Side-chain edits to a minibinder against a bacterial integrase catalytic domain-containing protein

The starting design was a 74-residue minibinder that laid one of its strands alongside a strand of its target, a bacterial integrase catalytic domain-containing protein. All structures and binding outcomes here were computed, not measured.

Target sequence: MIPGRVSIDARPASVDRRSRFGHWEADSVEGAKGSGGIGTHVERKSRLLLASKLTDKRADTFNQTTYRLFAQIPGKWKKSLTVDNGKEFSLFKGIEKETGMTVYFADPYSPWQRGTNENTNGLIRHYFPKGINWKTVSDQMLATAVDKLNNRPRKCLGYRTPLEVFSKNLGGALGT

Starting binder: MLELKDYEEVDPKSVDISKLEPLAGVQIFQSETIETYIFVKKDPKTKQKYLIYQTIVIEDGKPKVTVRLYKLKN

Predicted structure:
């Protein structure tokens, strides 16, 4: 149990309804033992995928990756990050301090609380099956798959792509 | 190749990107040899918004940058 965590039950209803931008889900996609992994950060409303090729599952690695991915996102689009209880999230206070996001921890027996990540991980598994040796996957192969996912029209987005939805709203985030 | 409904792809050489006002950006992919970014920028004169899709690839120790440019439709 990670000390000081905030349960997903404290997460506002607007985050649950995916009605506002700036709410993210993070996870890791593991492969063969010792082959590294993929860190994912998915924006809940647009389904935009941010992906990182990871050499290990250390919490400081996750934190540094998150800082780099979010460095240029305006603060109003960095509202919350929902994660599971994996040890790679144990240094979450650093994420809260550096990014301003509130970190929520999902109940391990309520997988519907992180359904955006499960959908995205399923799509990633289409390209990279469970048990894959990530050392055999080139950076270009992974970048191509991520690009395809972000440029895939989604029924839930009115057949717009995640990239299109996020970018249009990102540029329009001025005012409040 | 899927077309963005709200954007029109334009020749990157048709716009001087260095003169556009930066609004926001995000790194969408990070690895040892490849980084991909999106930026949203605005022409300060016309207020036209642009999406810049930038990929940086390290080949033989040297960065190679490619850019795709999209103009937001009115």
């Amino acid at each position: 149990m990670i000390p000081g965590r905030v349960s997903i039950d404290a997460r506002p209803a607007s985050v649950d309804r995916r009605s506002r931008f700036g709410h993210w889900e993070a996870d890791s996609v593991e492969g063969a033992k010792g082959s590294g992994g993929i860190g994912t950060h998915v924006e809940r409303k647009s389904r935009l995928l941010l992906a990182s090729k990871l050499t290990d599952k250390r919490a400081d690695t996750f934190n540094q990756t998150t800082y780099r991915l979010f460095a240029q996102i305006p603060g109003k689009w960095k509202k919350s990050l929902t994660v599971d209880n994996g040890k790679e999230f144990s240094l979450f206070k650093g994420i809260e301090k550096e990014t301003g996001m509130t970190v929520y921890f999902a109940d391990p027996y309520s997988p519907w609380q992180r359904g955006t990540n499960e959908n995205t991980n399923g799509l990633i598994r289409h390209y990279f099956p469970k048990g894959i040796n990530w050392k055999t996957v080139s950076d270009q192969m992974l970048a191509t798959a991520v690009d395809k996912l972000n440029n895939r029209p989604r029924k839930c987005l009115g057949y717009r792509t995640p990239l299109e939805v996020f970018s249009k709203n990102l540029g329009g985030a001025l005012g409040t | 190749m899927l077309e963005l409904k709200d954007y029109e792809e334009v020749d990157p050489k048709s716009v001087d990107i260095s003169k556009l006002e930066p609004l926001a950006g995000v790194q969408i992919f990070q690895s040892e040899t490849i980084e991909t970014y999106i930026f949203v920028k605005k022409d300060p004169k016309t207020k036209q918004k642009y999406l810049i899709y930038q990929t940086i690839v390290i080949e033989d120790g040297k960065p190679k940058v490619t850019v795709r440019l999209y103009k937001l439709k009115n």

Binder I28 and Q30 made backbone hydrogen bonds to the target strand at A51 and K53, and binder F29 lay against target A51 and helix residues L142, A143 and V146. The binder's S31–T33 loop hydrogen-bonded to target D139, while its N-terminal loop ran past target R160, E164 and K168. Each design below was made by editing the best binder so far, called the parent.

The first design was L2M/K5R/I38A/L51P. In the N-terminal loop, L2 had touched target N151 and the K5 backbone had bonded to E164; strand residues I38 and L51 had met target L163 and S167. Introducing these edits left predicted affinity about unchanged. M2 reached target P153 and R5 approached the like-charged R160, while A38 nearly lost target L163. Small gains and losses may have cancelled.

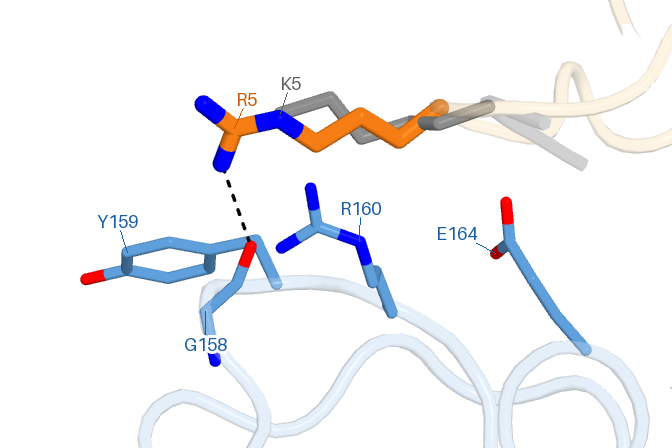
K5R near target G158, Y159, R160 and E164, with the old side chain gray, the new one orange and target residues blue. Throughout, dashed lines are the polar contacts of just the one model drawn; the discussion ignores those that don't recur across predictions.

L2Y/Q27P changed the leucine beside target N151 and a strand glutamine whose backbone had bonded to target L69. Relative to the parent, this design was predicted to bind better, and both edits were carried forward. Y2 kept the contact with target N151 and added a hydrogen bond to D147. P27 rested against target L69 and Q72, although the backbone bonds from binder positions 27 and 25 disappeared. Tyrosine's reach or proline's rigidity may have helped, but neither edit was tested alone.

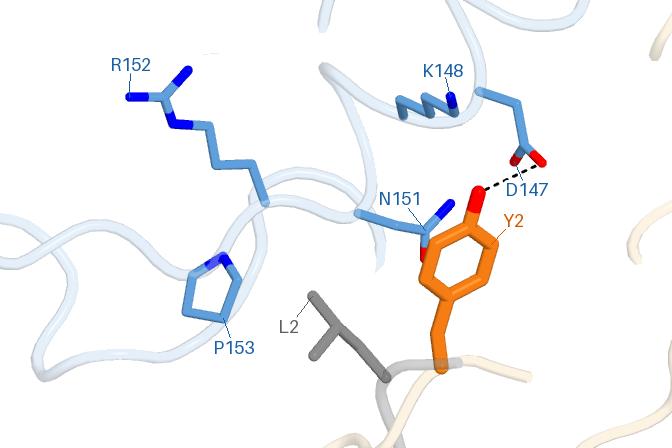
L2Y beside target D147, N151 and P153.

Next came Y2I/Q30F/E35D/Y53K. Binder Y2 and Y53 had hydrogen-bonded to target D147, Q30 had touched target L69, and E35 had no steady partner. The computed effect on binding was strongly unfavorable. F30 kept the strand pairing, and the new D35 and K53 formed salt bridges with target R68 and D147, respectively. However, D147 lost its bonds to the tyrosines and its salt bridge to the binder's own R68. The new charge pairs apparently could not compensate for what was disturbed.

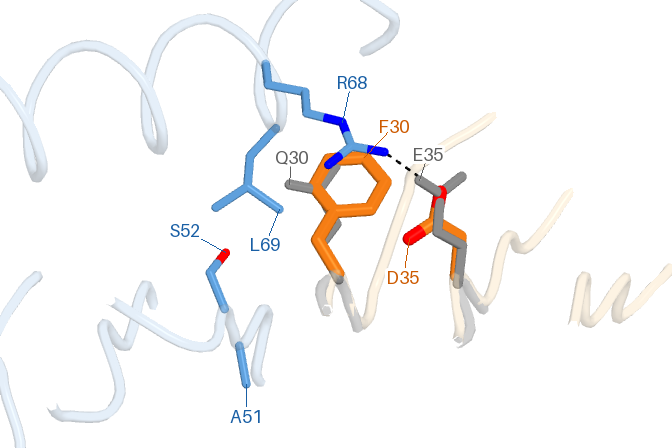
Q30F and E35D with target A51, S52, R68 and L69.

I28L/E32R altered a strand residue lying against target L48 and a loop residue whose backbone bonded to target D139. The predicted outcome was essentially no change in binding. Both new residues kept those contacts. Leucine offers much the same hydrophobic bulk as isoleucine, and the charge reversal was probably tolerated because position 32 engaged through its backbone.

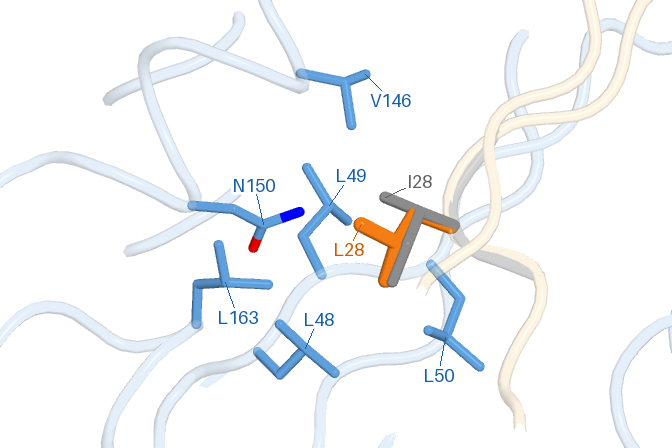
I28L among target L48, L50, V146 and N150.

In Y2L/L4F/Q30N/R68H, the outgoing Y2 and binder R68 had both engaged target D147, L4 had touched target T161 and E164, and Q30 had met target L69. The edits made the modelled interaction far weaker than the parent's. Neither L2 nor H68 held D147, and the shorter N30 kept its backbone bonds but lost L69. F4 lay against target L163 and E164, while binder D6 lost its backbone bond to E164. Any of these losses could have contributed.

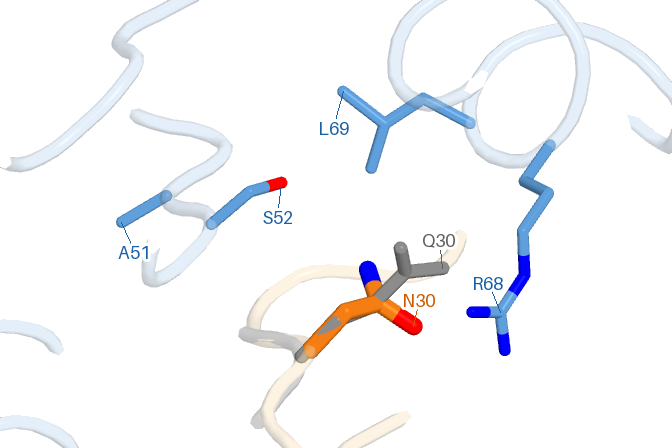
Q30N with target A51, S52, R68 and L69.

Y7L/G25K/I34V/L72I involved several strands. Y7 had touched target E164 and K168, G25 had grazed Q72 and I73, I34 had met D139, Q140 and A143, and binder L72 had rested on target K168. In this variant the predicted hold on the target was stronger, and it became the parent. L7 lay against target L163 and E164, K25 against Q72, and binder I72 against target S167 and K168. V34 gave up A143, and binder Y2 shifted from target D147 and N151 to P153. A better fit along the target's last helix is plausible, though no single edit can be credited.

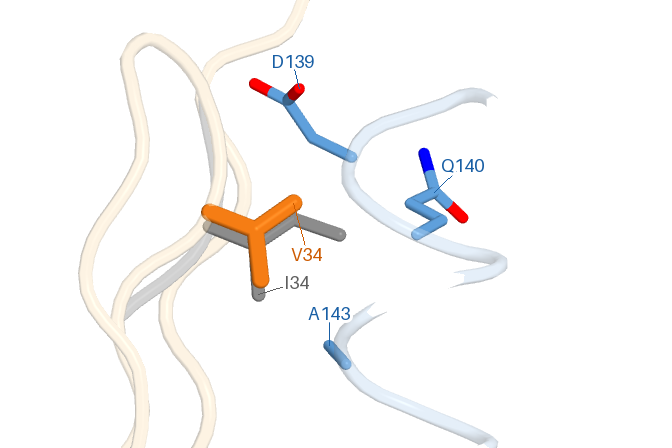
I34V beside target D139, Q140 and A143.

L4G/T36I replaced a loop leucine touching target E164 and a strand threonine just within reach of target A143. Introducing the pair left computed affinity about where it was. G4 only brushed target R160, whereas I36 settled against A143. Either the changes offset each other or neither mattered much.

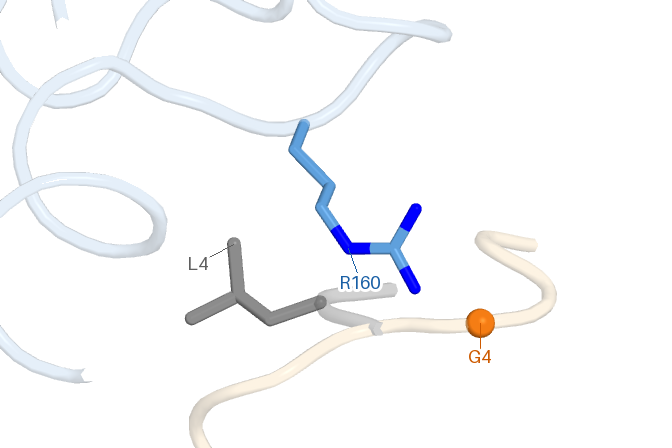
L4G near target R160, with the old binder laid onto the new pose.

K25E/P27D/S31A/V40I changed residues that had contacted target Q72, L69, D139 and L170, respectively. This design was expected to bind worse than the parent. The new residues kept those neighbours, but A31 had no hydroxyl to bond with D139, and binder Q30 lost its contacts with target S52 and L69. Those losses, or the removal of proline's backbone restraint, may explain the decline.

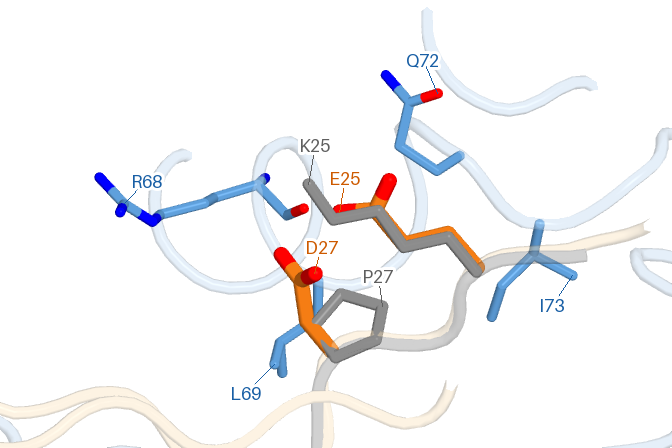
P27D and K25E with target R68, L69, Q72 and I73.

I28M/F29I edited the middle of the pairing strand, where I28 had touched target L48 and F29 had sat among A51, L142 and A143. The predicted effect was unfavorable for binding. M28 kept its backbone bond but moved toward target L50, V146 and N150. I29 touched target A143 and V146, leaving A51 and L142. A branched aliphatic side chain may have filled the aromatic ring's space poorly, although the methionine could also have been responsible.

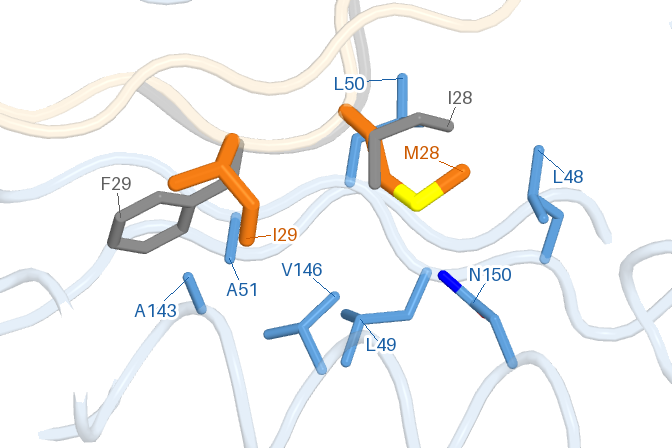
I28M and F29I among target L48, L50, A51, A143, V146 and N150.

The next change was L7I/A24S, at strand positions that had touched target L163 and E164 (L7) and L170 (A24). The modelled outcome was no appreciable change in binding. I7 kept only E164, and S24 made glancing contact with target L170 and L174. Binder V26 now met L170, perhaps making up the difference.

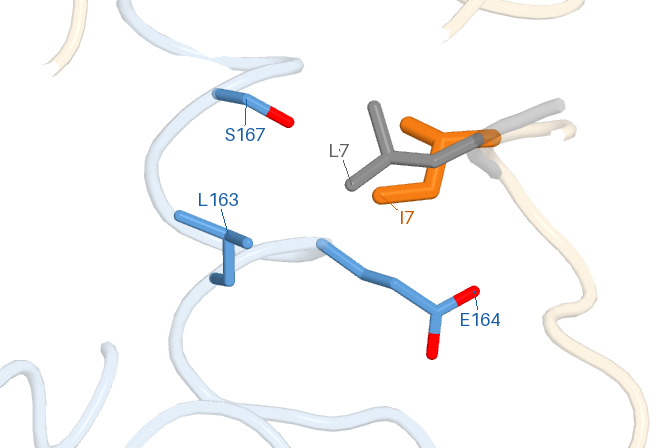
L7I beside target L163, E164 and S167.

In Y2R/L4Y/D6W/K49Q, Y2 had touched target P153, L4 had met E164, D6 had formed a salt bridge with R160, and K49 had bonded to the target backbone at G171. The edits made the predicted interaction neither clearly stronger nor weaker. R2 and Q49 preserved the old contacts, Y4 hydrogen-bonded to target N151, and W6 lost the salt bridge but reached target V165. The N-terminal loop seemed able to accommodate quite different chemistry.

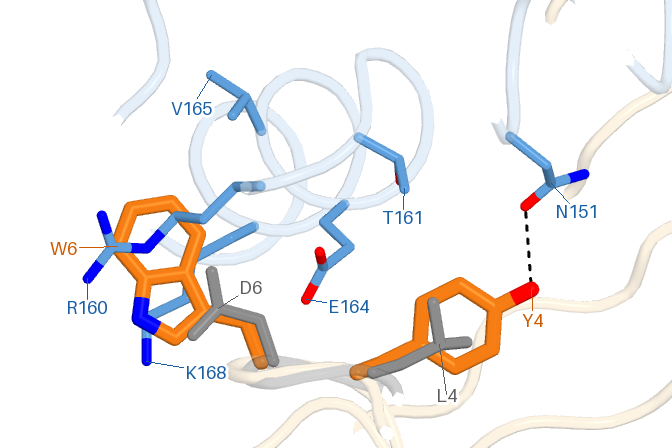
D6W and L4Y with target N151, R160, E164, V165 and K168.

F29M/I38K replaced the ring lying against target A51, L142 and A143 and the isoleucine touching target L163. In this variant the computed hold was far weaker. The binder could not be placed reliably, so no new contacts could be read. Removing the ring while putting a charge beside a target leucine may have undermined the hydrophobic centre of the interface. Alanine at position 38, tolerated earlier, had brought no such charge.

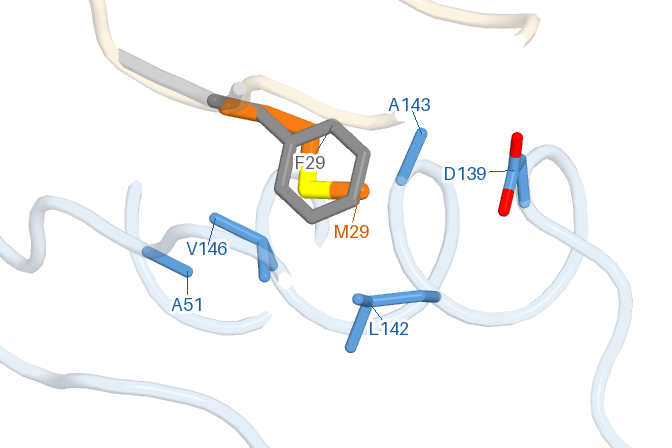
F29M with target A51, L142, A143 and V146.

L4E/Y53L changed the loop leucine beside target E164 and the strand tyrosine resting on target D147. Introducing these edits decreased predicted affinity. E4 found no steady partner, L53 scarcely reached D147, and binder Y2 and K5 lost contacts with target P153 and G158. Since glycine and tyrosine had been tolerated at position 4, repulsion between E4 and E164 or the loss of Y53 seemed likelier causes than the missing leucine.

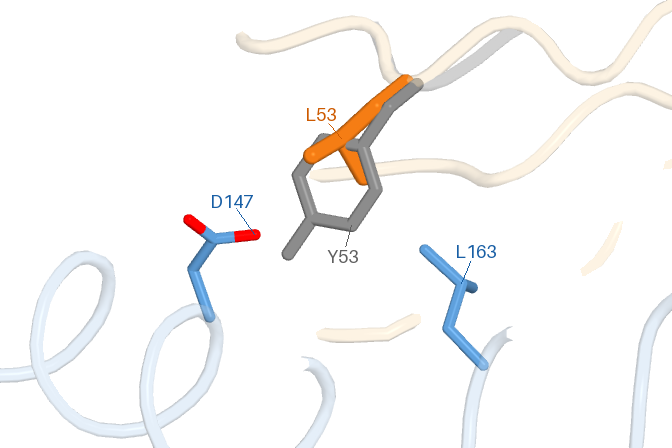
Y53L beside target D147 and L163.

In I28Y/S31Q, the old isoleucine had touched target L48 and paired with the A51 backbone, while the serine had hydrogen-bonded to target D139. Relative to the parent, the design was predicted to bind much worse. Y28 met target V146 and bonded to N150 but lost the backbone pairing, and binder F29 also left A51. Q31 bonded to the backbone of target K53 instead of to D139. The bulky tyrosine may have pried the strands apart, with the altered loop adding to the cost.

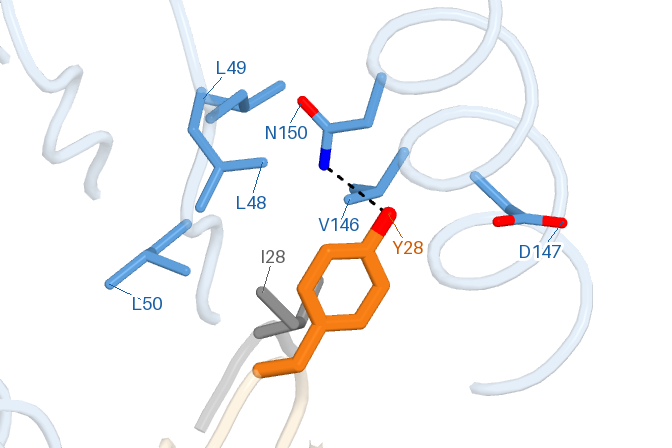
I28Y among target L48, L50, V146 and N150.

V26L/Q30G/V34I/K42R followed. V26 had touched target I73 and F166, Q30 had met S52 and L69, V34 had met D139 and Q140, and K42 had no lasting contact. The computed effect was unfavorable for binding. L26 and I34 added contacts with target L50 and A143, while R42 stayed unengaged. G30 retained the strand pairing but lost S52 and L69, and binder E32 lost its backbone bond to D139. The missing glutamine side chain and glycine's flexibility were plausible causes.

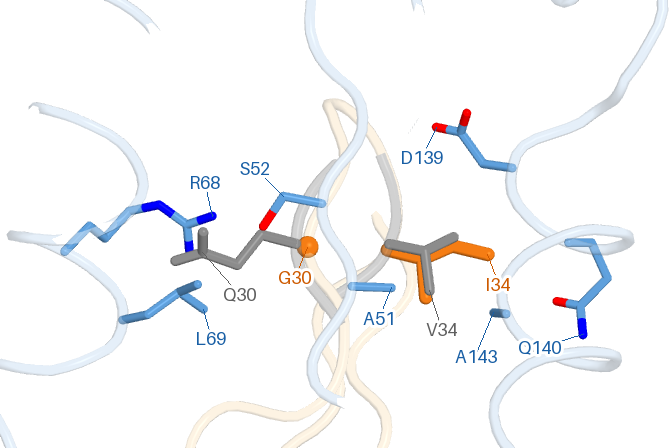
Q30G and V34I with target S52, L69, D139, Q140 and A143.

F29R/Y53E put charges in place of the aromatic residues lying against target A51, L142 and A143 (F29) and D147 (Y53). The predicted outcome was a steep decline in binding, with no trustworthy arrangement of the complex. Presumably arginine was costly to bury in a nonpolar patch, or glutamate was repelled by D147, or both.

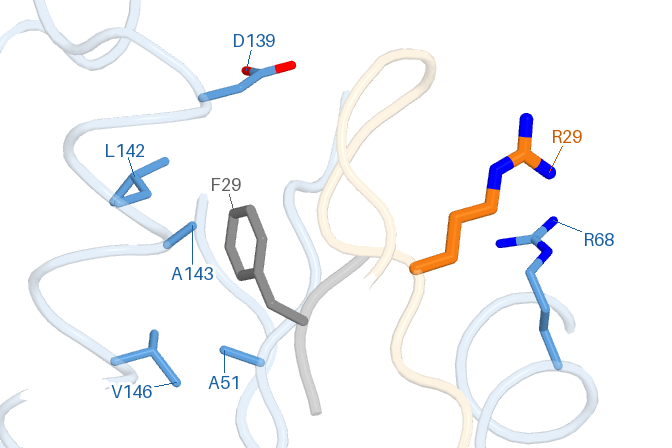
F29R near target A51, L142, A143 and V146, with the variant laid onto the earlier design's pose.

K5L/I58K changed a loop lysine that had bonded to target G158 and sat near the like-charged R160, along with a strand isoleucine lacking any steady target contact. The modelled interaction was about as strong as the parent's. L5 lay against R160 without repulsion but lost the G158 bond, possibly an even trade. K58 remained free of the target.

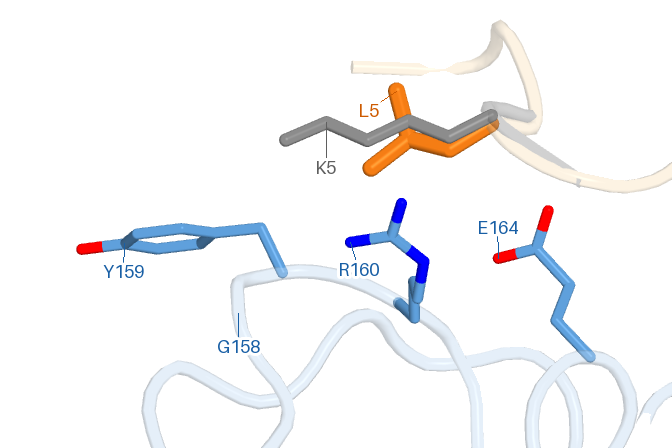
K5L near target G158, Y159, R160 and E164.

In L23K/E32Q/I72L/N74D, L23 had touched target L174, the E32 backbone had bonded to D139, binder I72 had met target S167 and K168, and N74 had grazed K168. The variant's predicted hold was essentially unchanged. K23 added a bond to the backbone of target T176, Q32 and D74 behaved like their predecessors, and binder L72 sat more loosely. Gains at the target's tail may have balanced that loosening.

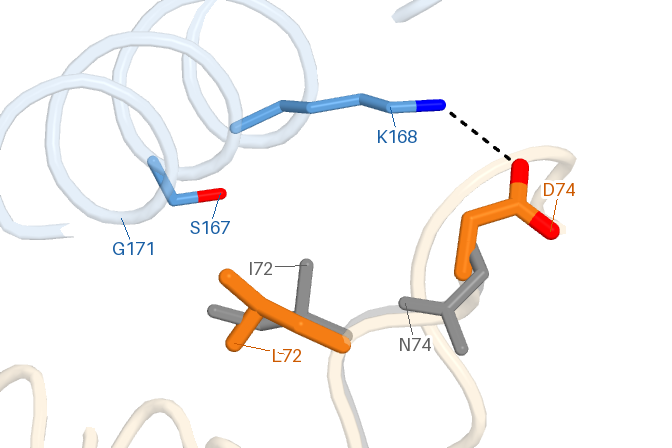
I72L and N74D beside target S167, K168 and G171.

The best design overall combined L2Y/Q27P with Y7L/G25K/I34V/L72I and was predicted to bind better than the starting design. No other edits were carried forward.

Final binder: MYELKDLEEVDPKSVDISKLEPLAKVPIFQSETVETYIFVKKDPKTKQKYLIYQTIVIEDGKPKVTVRLYKIKN

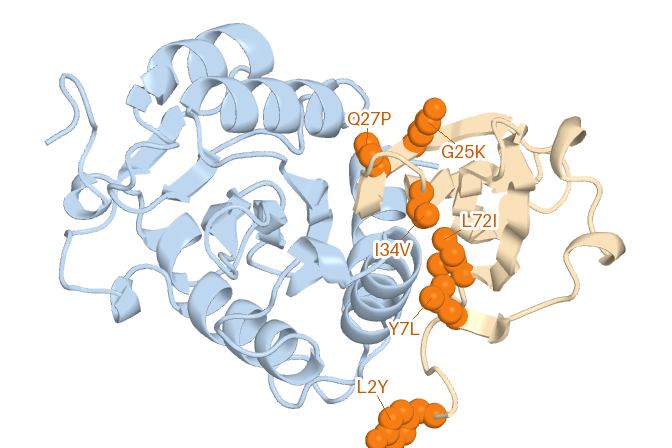
The whole final complex, with the target pale blue, the binder pale orange and side chains that differ from the start as orange spheres.

For this target, the predictions favor a binder strand paired with target A51 and K53, carrying isoleucine or leucine at position 28, phenylalanine at 29 against the nonpolar patch around target L142 and A143, and glutamine at 30 reaching target S52 and L69. They also favor binder S31 bonding to target D139, and binder Y53 and R68 beside target D147. Because edits always came in groups, these preferences are inferences from recurring patterns.

Around that core, the predictions favor binder Y2 with P27, and L7, K25, V34 and I72 as a set, while leaving considerable freedom in the N-terminal loop and at position 32. They argue against a bulky ring at binder position 28, charges at 29, 38 or 53, and replacing Q30 or S31. New salt bridges or hydrogen bonds elsewhere were not predicted to make up for disturbing the paired strand and the side chains around it.